Biochemist: The target is a glutaredoxin from Spirochaetota, with the sequence MNFADLPFERKIGQKSDRNIVVYALSTCGFCKKAMSFLDEEGFSYSYIHVDKIPLETKNELKKELKEKFNENVAFPFAIFDDQEHLVGFIRPDWERTLGLEKR

The starting design is a 65-residue minibinder: SEEELMRLTPDELARRLKEIVARARAEGAKNADDIEDESDSLLFQAKRGGSTRGDYEQFAAFLAQ

Predicted structure:
């Protein structure tokens, strides 16, 4: 599947040193909490609302994420620097991954 | 009902959510896959202690659509 055509949106913040990609549902409170956290902390990130793309495309995307990260997909599904991933929004996990602990 | 879902253990919640998804699929709901995605997110957060009353209210409202 060609991901280059997917309708990713970009949010620009002060911190652009990480490549952050968030797969989200537009109706999901946890997805909104995760992106609000990124906004508050000033991170740049890309996101996509997978409930707004064709179902076949959403299912292919979920399959590829599961295969690449060996992880059952639930939203938000966040990828950091094309290597690390987090599922859901557990604030301490996000703080740890982004280097915000003990600040 | 969000009150019922809130009282469930994670295992009970998982079973109830599977029933909800299965019913949506059996009824031919066009959004059954979205319901499953929303339910997976809720279950994941509930298992980690990250869910609140508002999260269950949102899920119930989503189902009512």
């Amino acid at each position: 599947m060609n991901f280059a055509d997917l309708p990713f949106e970009r949010k620009i913040g002060q911190k652009s040193d990480r490549n952050i990609v968030v797969y989200a549902l537009s109706t999901c409170g946890f997805c909104k909490k995760a992106m609000s956290f990124l906004d508050e902390e000033g991170f740049s990130y890309s996101y996509i609302h997978v409930d707004k793309i064709p179902l076949e495309t959403k299912n292919e995307l979920k399959k590829e994420l599961k295969e690449k990260f060996n992880e059952n997909v639930a939203f938000p599904f966040a990828i950091f620097d094309d290597q690390e991933h987090l599922v859901g929004f557990i604030r301490p996990d996000w703080e740890r991954t982004l280097g915000l602990e003990k600040r | 009902s969000e009150e019922e879902l809130m009282r469930l253990t994670p295992d009970e919640l998982a079973r109830r959510l599977k029933e909800i998804v299965a019913r949506a699929r059996a009824e031919g709901a066009k959004n059954a896959d979205d319901i499953e995605d929303e339910s997976d997110s809720l279950l994941f957060q509930a298992k980690r202690g990250g869910s609140t009353r508002g999260d269950y209210e949102q899920f119930a409202a989503f189902l009512a659509q």

How does it sit on the target?

Structural biologist: Mainly through its third helix. At one end, binder Asp34 and Asp37 form salt bridges with target Lys58, and Asp37 also with Lys62. Midway, binder Glu38 and Ser41 hydrogen-bond to target Thr27 and the Phe75 backbone. Further along, binder Leu42, Phe44, Gln45 and Arg48 cover target Phe30 and the stretch from Val87 to Ile90. The fourth helix adds Asp55 and Phe62. All structures and binding effects here are computed, and would need experiments to confirm them.

Biochemist: Does threonine in place of binder Ser41, with valine in place of Ser51, weaken the interaction?

Structural biologist: No, the predicted interaction is essentially unaffected. Thr41 keeps the hydrogen bond to the target's Phe75 backbone and adds packing against Phe30 and Phe75, while Val51, in a loop, only grazes Phe30. Among other shifts, binder Phe44 loses target Gly88, so gains and losses may cancel. The starting design remains the running best.

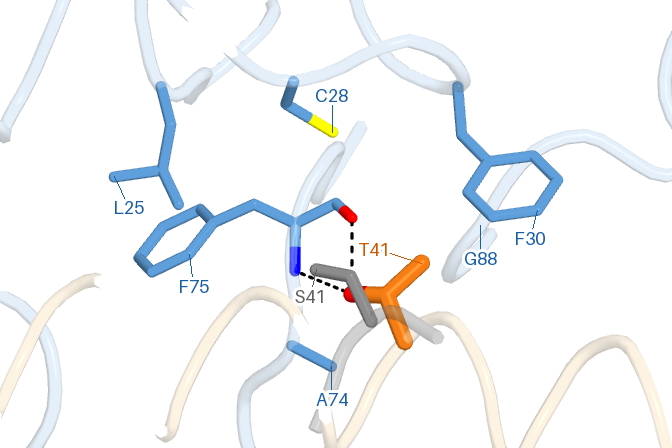
Threonine in place of binder Ser41 near target Phe30 and Phe75, with the old side chain gray, the new one orange and target residues blue. Each close-up shows one of several predicted models, with close polar atoms joined by dashes; the discussion ignores those that don't recur across predictions.

Biochemist: Does glutamate in place of Asp34 make a better or a worse binder?

Structural biologist: Neither; it is predicted to stay comparable, and is not kept. The longer side chain loses the salt bridge to target Lys58 and finds no steady partner. That bridge may be dispensable, perhaps because binder Asp37 also pairs with Lys58.

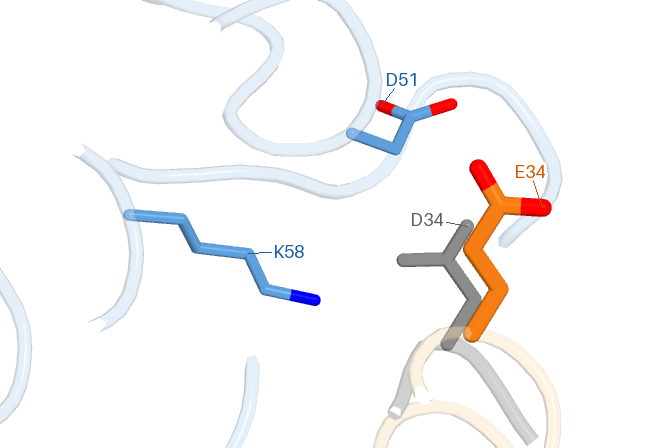
Glutamate in place of binder Asp34, with target Asp51 and Lys58.

Biochemist: What happens to affinity with phenylalanine in place of Asp55 and tyrosine in place of Phe62?

Structural biologist: Predicted affinity falls, and the binder has no reliable placement. In the running best, Asp55 lies against target Phe30 and pairs with Lys33, while Phe62 rests on target Thr27. Phenylalanine cannot form that salt bridge, a plausible cost, but either substitution could be responsible.

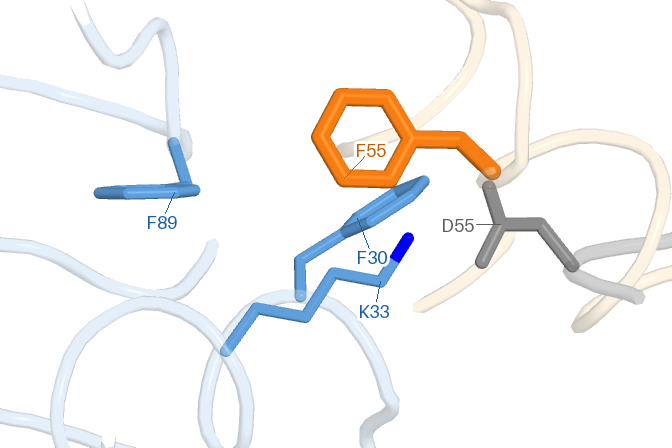
Phenylalanine in place of binder Asp55, with target Phe30, Lys33 and Phe89.

Biochemist: What are methionine in place of Asp37 and leucine in place of Phe62 likely to do to binding?

Structural biologist: Diminish it greatly, by prediction. The arrangement is too uncertain to read new contacts. Methionine removes the charge that pairs with target Lys58 and Lys62, and leucine removes the ring beside target Thr27. I suspect the charge, though this variant cannot separate them.

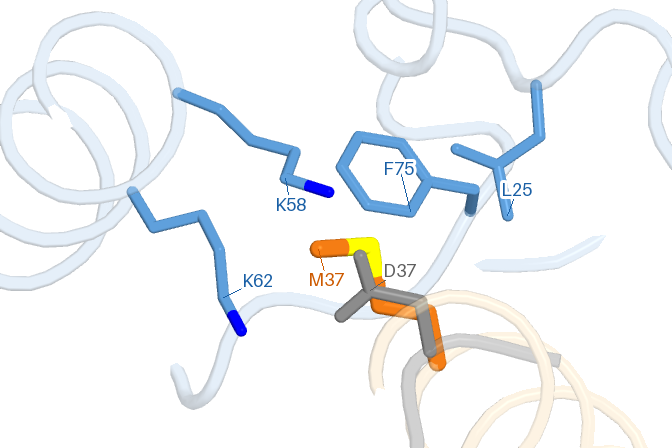
Methionine in place of binder Asp37, with target Leu25, Lys58, Lys62 and Phe75.

Biochemist: Is binding gained or reduced with serine in place of Asp55?

Structural biologist: Reduced, in the prediction, again without a dependable docking. This time the substitution stands alone. Serine is small and polar, phenylalanine large and nonpolar, and both lack the negative charge, which suggests that the salt bridge to target Lys33 matters.

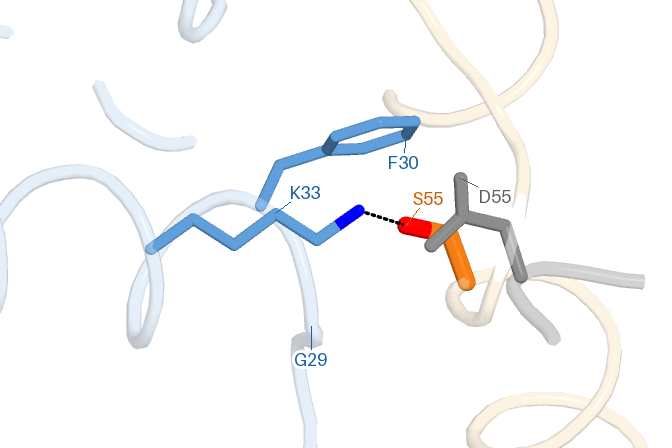
Serine in place of binder Asp55, with target Gly29, Phe30 and Lys33.

Biochemist: Does serine in place of Asp33 weaken the interaction?

Structural biologist: No, the predicted interaction tightens. Asp33, on the third helix, lies against target Leu55 with no salt bridge, whereas serine hydrogen-bonds to target Lys58. Trading a charge beside a nonpolar side chain for a hydroxyl with a partner probably helps. This variant becomes the running best.

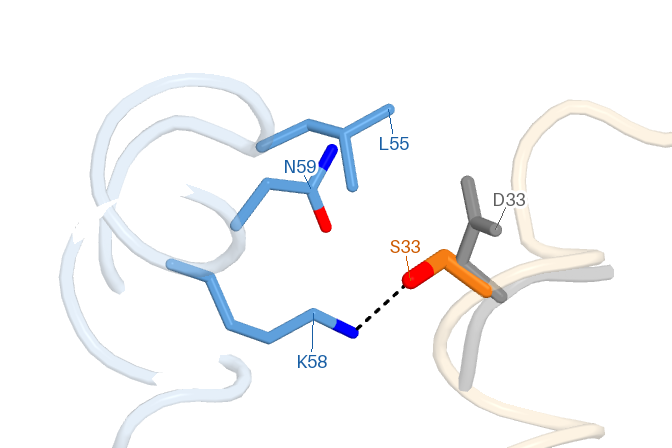
Serine in place of binder Asp33, with target Leu55, Lys58 and Asn59.

Biochemist: And glutamate in place of Gln45: a better or a worse binder?

Structural biologist: A worse one, as computed. Both residues nestle against target Phe30, Gly88 and Phe89 and hydrogen-bond to the Phe89 backbone, so the contacts don't explain it. One possibility is the cost of stripping water from a charge among aromatic rings.

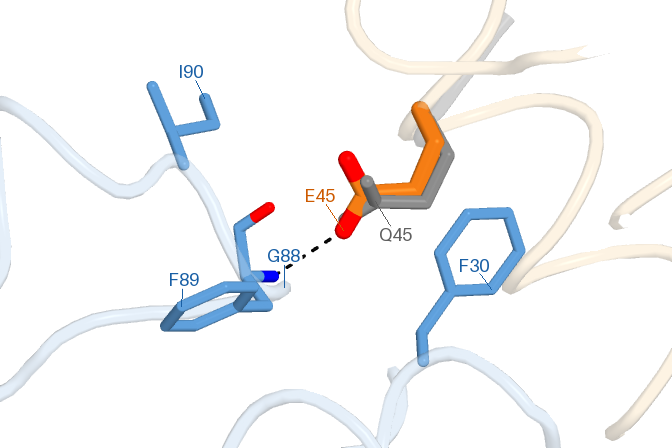
Glutamate in place of binder Gln45, with target Phe30, Gly88, Phe89 and Ile90.

Biochemist: What happens to affinity with asparagine in place of Gly50?

Structural biologist: Predicted affinity rises sharply. Gly50, in the loop after the third helix, merely brushes target Phe30, while asparagine hydrogen-bonds to the target's Phe89 backbone. Binder Glu38 loses its packing on Thr27, and Gln45 its packing on Phe89, but anchoring the loop apparently outweighs that. Asn50 joins Ser33 in the running best.

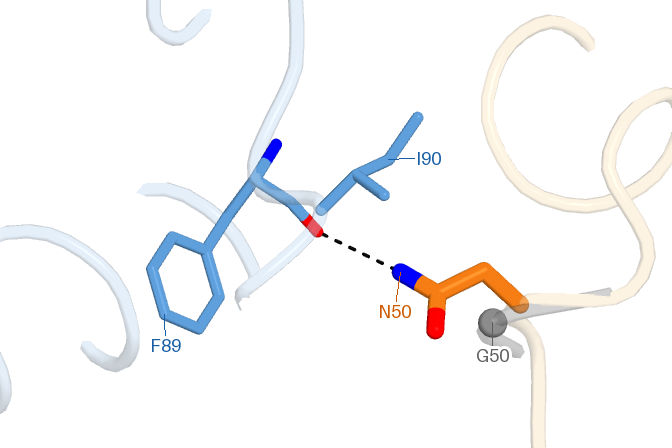
Asparagine in place of binder Gly50, with target Phe89 and Ile90.

Biochemist: What is glutamate in place of Ser41 likely to do?

Structural biologist: The prediction is much diminished binding. Glutamate leans on target Phe30 and loses the hydrogen bond to the Phe75 backbone. Its neighbours shift too: binder Asp37, Leu42 and Phe44 let go of target Leu25, Phe30 and Val87 respectively, though Phe44 picks up Ile90. A long, charged side chain seems to fit poorly here.

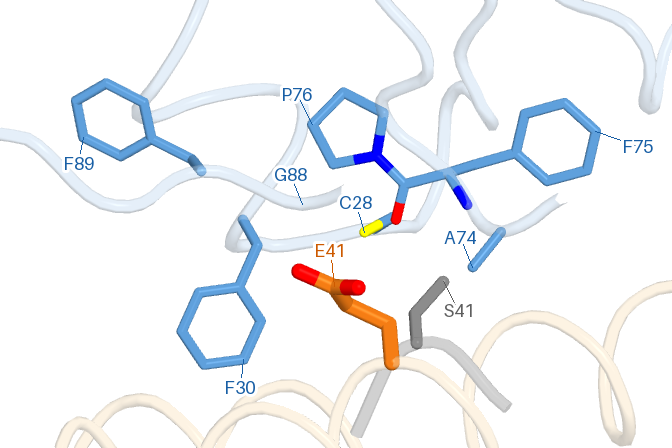
Glutamate in place of binder Ser41, with target residues including Cys28, Phe30 and Phe75.

Biochemist: Is binding gained or reduced with the shorter aspartate in place of Ser41?

Structural biologist: Greatly reduced, by prediction, even though aspartate keeps the hydrogen bond to the target's Phe75 backbone and touches Cys28 and Phe75. Binder Asp34 also comes near the like-charged target Asp51, but it does so in the tolerated threonine variant too. With both acids faring badly, I infer that this largely nonpolar site disfavors a negative charge.

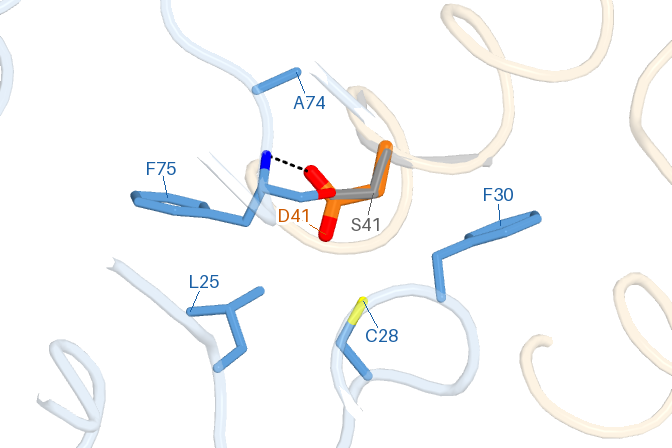
Aspartate in place of binder Ser41, with target residues including Cys28, Phe30 and Phe75.

Biochemist: Does glycine in place of Ser1, with alanine in place of Ser51, weaken the interaction?

Structural biologist: No, it is predicted to tighten, and both substitutions enter the running best. The contacts offer little explanation. Neither serine has a steady target partner, nor does Gly1, and Ala51 only skims target Phe30, as valine does in the earlier variant that brings no gain. Neither substitution can take the credit alone.

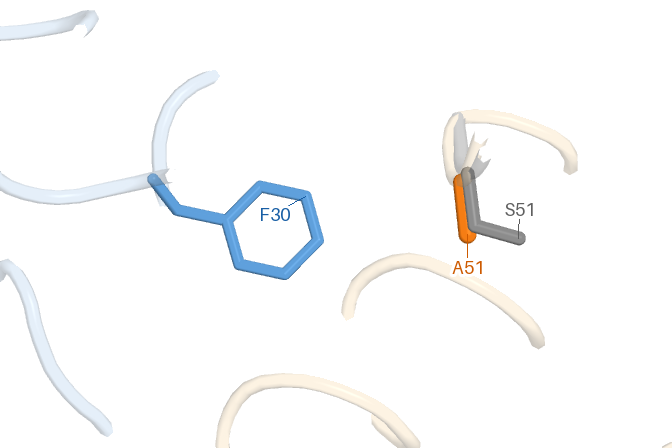
Alanine in place of binder Ser51, with target Phe30.

Biochemist: Does tyrosine in place of Phe44 give a better or a worse binder?

Structural biologist: Neither; the prediction is comparable, so Phe44 stays. Both rings lie over target Val87 and Gly88, where glycine's lack of a side chain leaves room for a flat group. The added hydroxyl finds no hydrogen bond on the target.

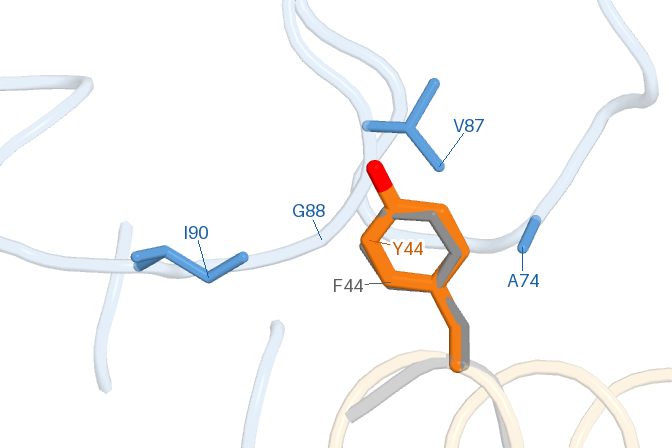
Tyrosine in place of binder Phe44, with target Ala74, Val87, Gly88 and Ile90.

Biochemist: What happens to affinity with methionine in place of Arg48?

Structural biologist: Predicted affinity holds steady, and Arg48 stays. Methionine rests against target Ile90 as arginine does, and binder Asn50 now touches Ile90 too. Arginine probably contributes through its hydrocarbon stem rather than its charge.

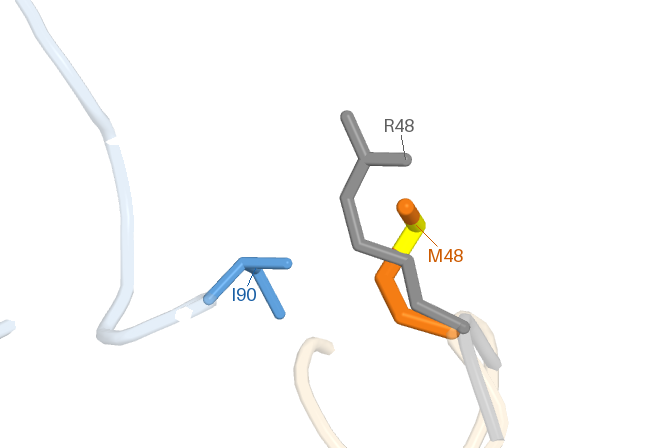
Methionine in place of binder Arg48, with target Ile90.

Biochemist: What is tyrosine in place of Asp37 likely to do?

Structural biologist: Sharply diminish predicted binding. Tyrosine still contacts target Leu25 and Phe75 and lies along Lys58 and Lys62, but the salt bridges are gone. Packing seems a poor replacement for a charge between these lysines, which also fits the methionine variant.

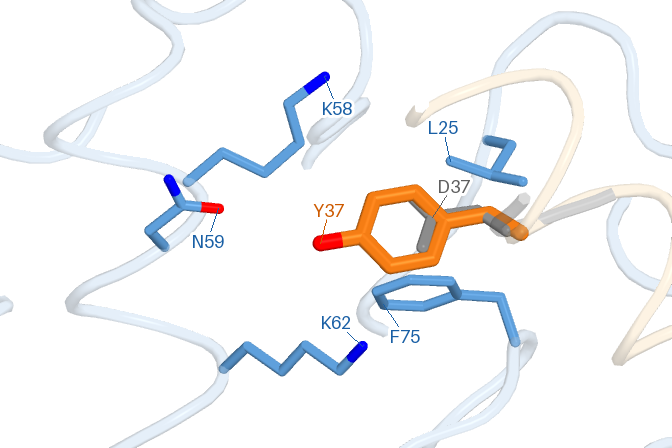
Tyrosine in place of binder Asp37, with target residues including Leu25, Lys58, Lys62 and Phe75.

Biochemist: Is binding gained or reduced with tyrosines in place of both Asp34 and Asp37?

Structural biologist: Heavily reduced, in the prediction, and the binder's position becomes uncertain. The pair removes the acids facing target Lys58 and Lys62. Since Tyr37 alone already costs a great deal, this says little about Tyr34.

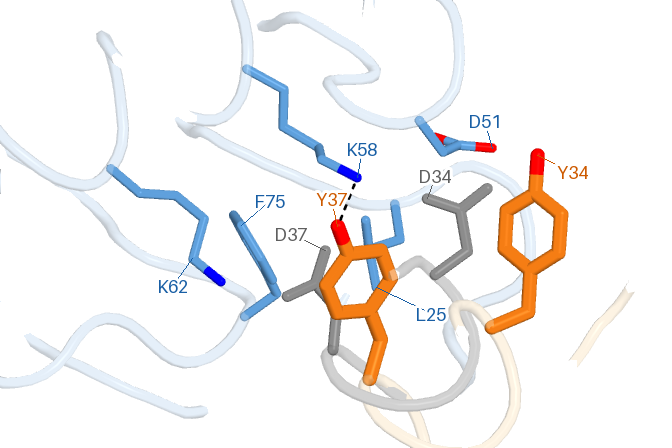
Tyrosines in place of binder Asp34 and Asp37, with target residues including Asp51, Lys58 and Lys62.

Biochemist: Does methionine in place of Gln58 weaken the interaction?

Structural biologist: No, the modelled interaction is essentially unaffected, so Gln58 stays. From the fourth helix, glutamine makes only glancing contact with target Thr27, Cys28, Gly29 and Lys32. Methionine settles against Gly29, apparently too small a gain to matter.

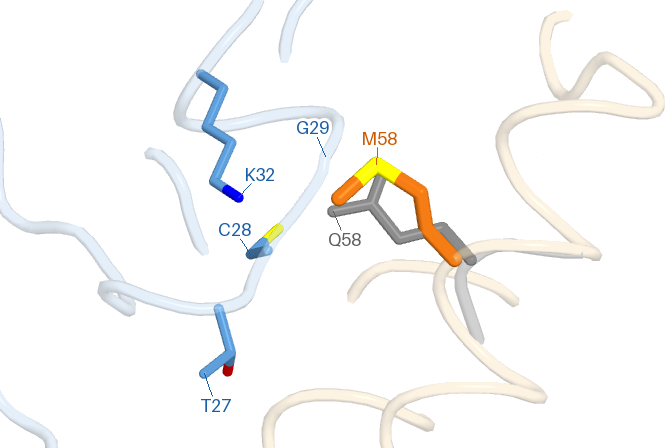
Methionine in place of binder Gln58, with target Thr27, Cys28, Gly29 and Lys32.

Biochemist: What about arginine in place of Gln58, with threonine in place of Phe62: better or worse?

Structural biologist: Far worse, as predicted. Arginine hydrogen-bonds to the target's Thr27 backbone and lies against Cys28, Gly29 and Lys32, bringing positive charges together. Thr62 scarcely reaches Thr27, and binder Glu38 loses its hold on target Leu25 and Cys28. Repulsion, the missing ring or the disturbed Glu38 could each contribute.

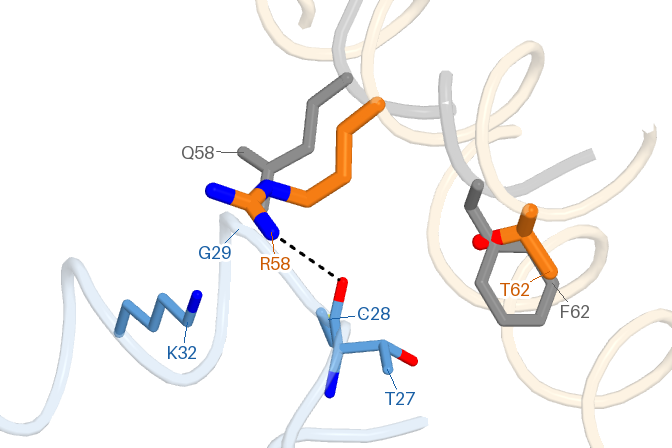
Arginine in place of binder Gln58 and threonine in place of Phe62, with target Thr27, Cys28, Gly29 and Lys32.

Biochemist: Which design comes out best overall?

Structural biologist: The one carrying Gly1, Ser33, Asn50 and Ala51. It is predicted to bind far better than the start, with a confidently modelled interface. Its sequence is GEEELMRLTPDELARRLKEIVARARAEGAKNASDIEDESDSLLFQAKRGNATRGDYEQFAAFLAQ

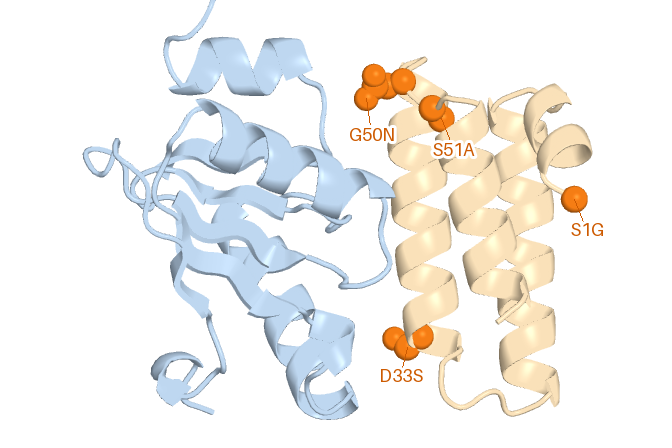
The whole final complex, with the target pale blue, the binder pale orange and side chains that differ from the start as orange spheres.

Biochemist: So what does this target want from a binder?

Structural biologist: The predictions favor acids facing its lysines: binder Asp37 at target Lys58 and Lys62, and Asp55 at Lys33, with Asp34 more forgiving. Elsewhere they favor neutral hydrogen bonders: Ser33 to target Lys58, a small hydroxyl side chain at binder position 41 to the Phe75 backbone, and Gln45 and Asn50 to the Phe89 backbone.

Binder position 44 takes either aromatic ring tried over target Val87 and Gly88, and position 48 takes arginine or methionine against Ile90. Binder Glu38 and Leu42 make persistent contacts but are never varied. Keeping Phe62 is prudent, although its replacements always come with another substitution.

The predictions argue against acids at binder positions 41 and 45, against removing those at 37 and 55 and, less certainly, against a positive charge near target Lys32.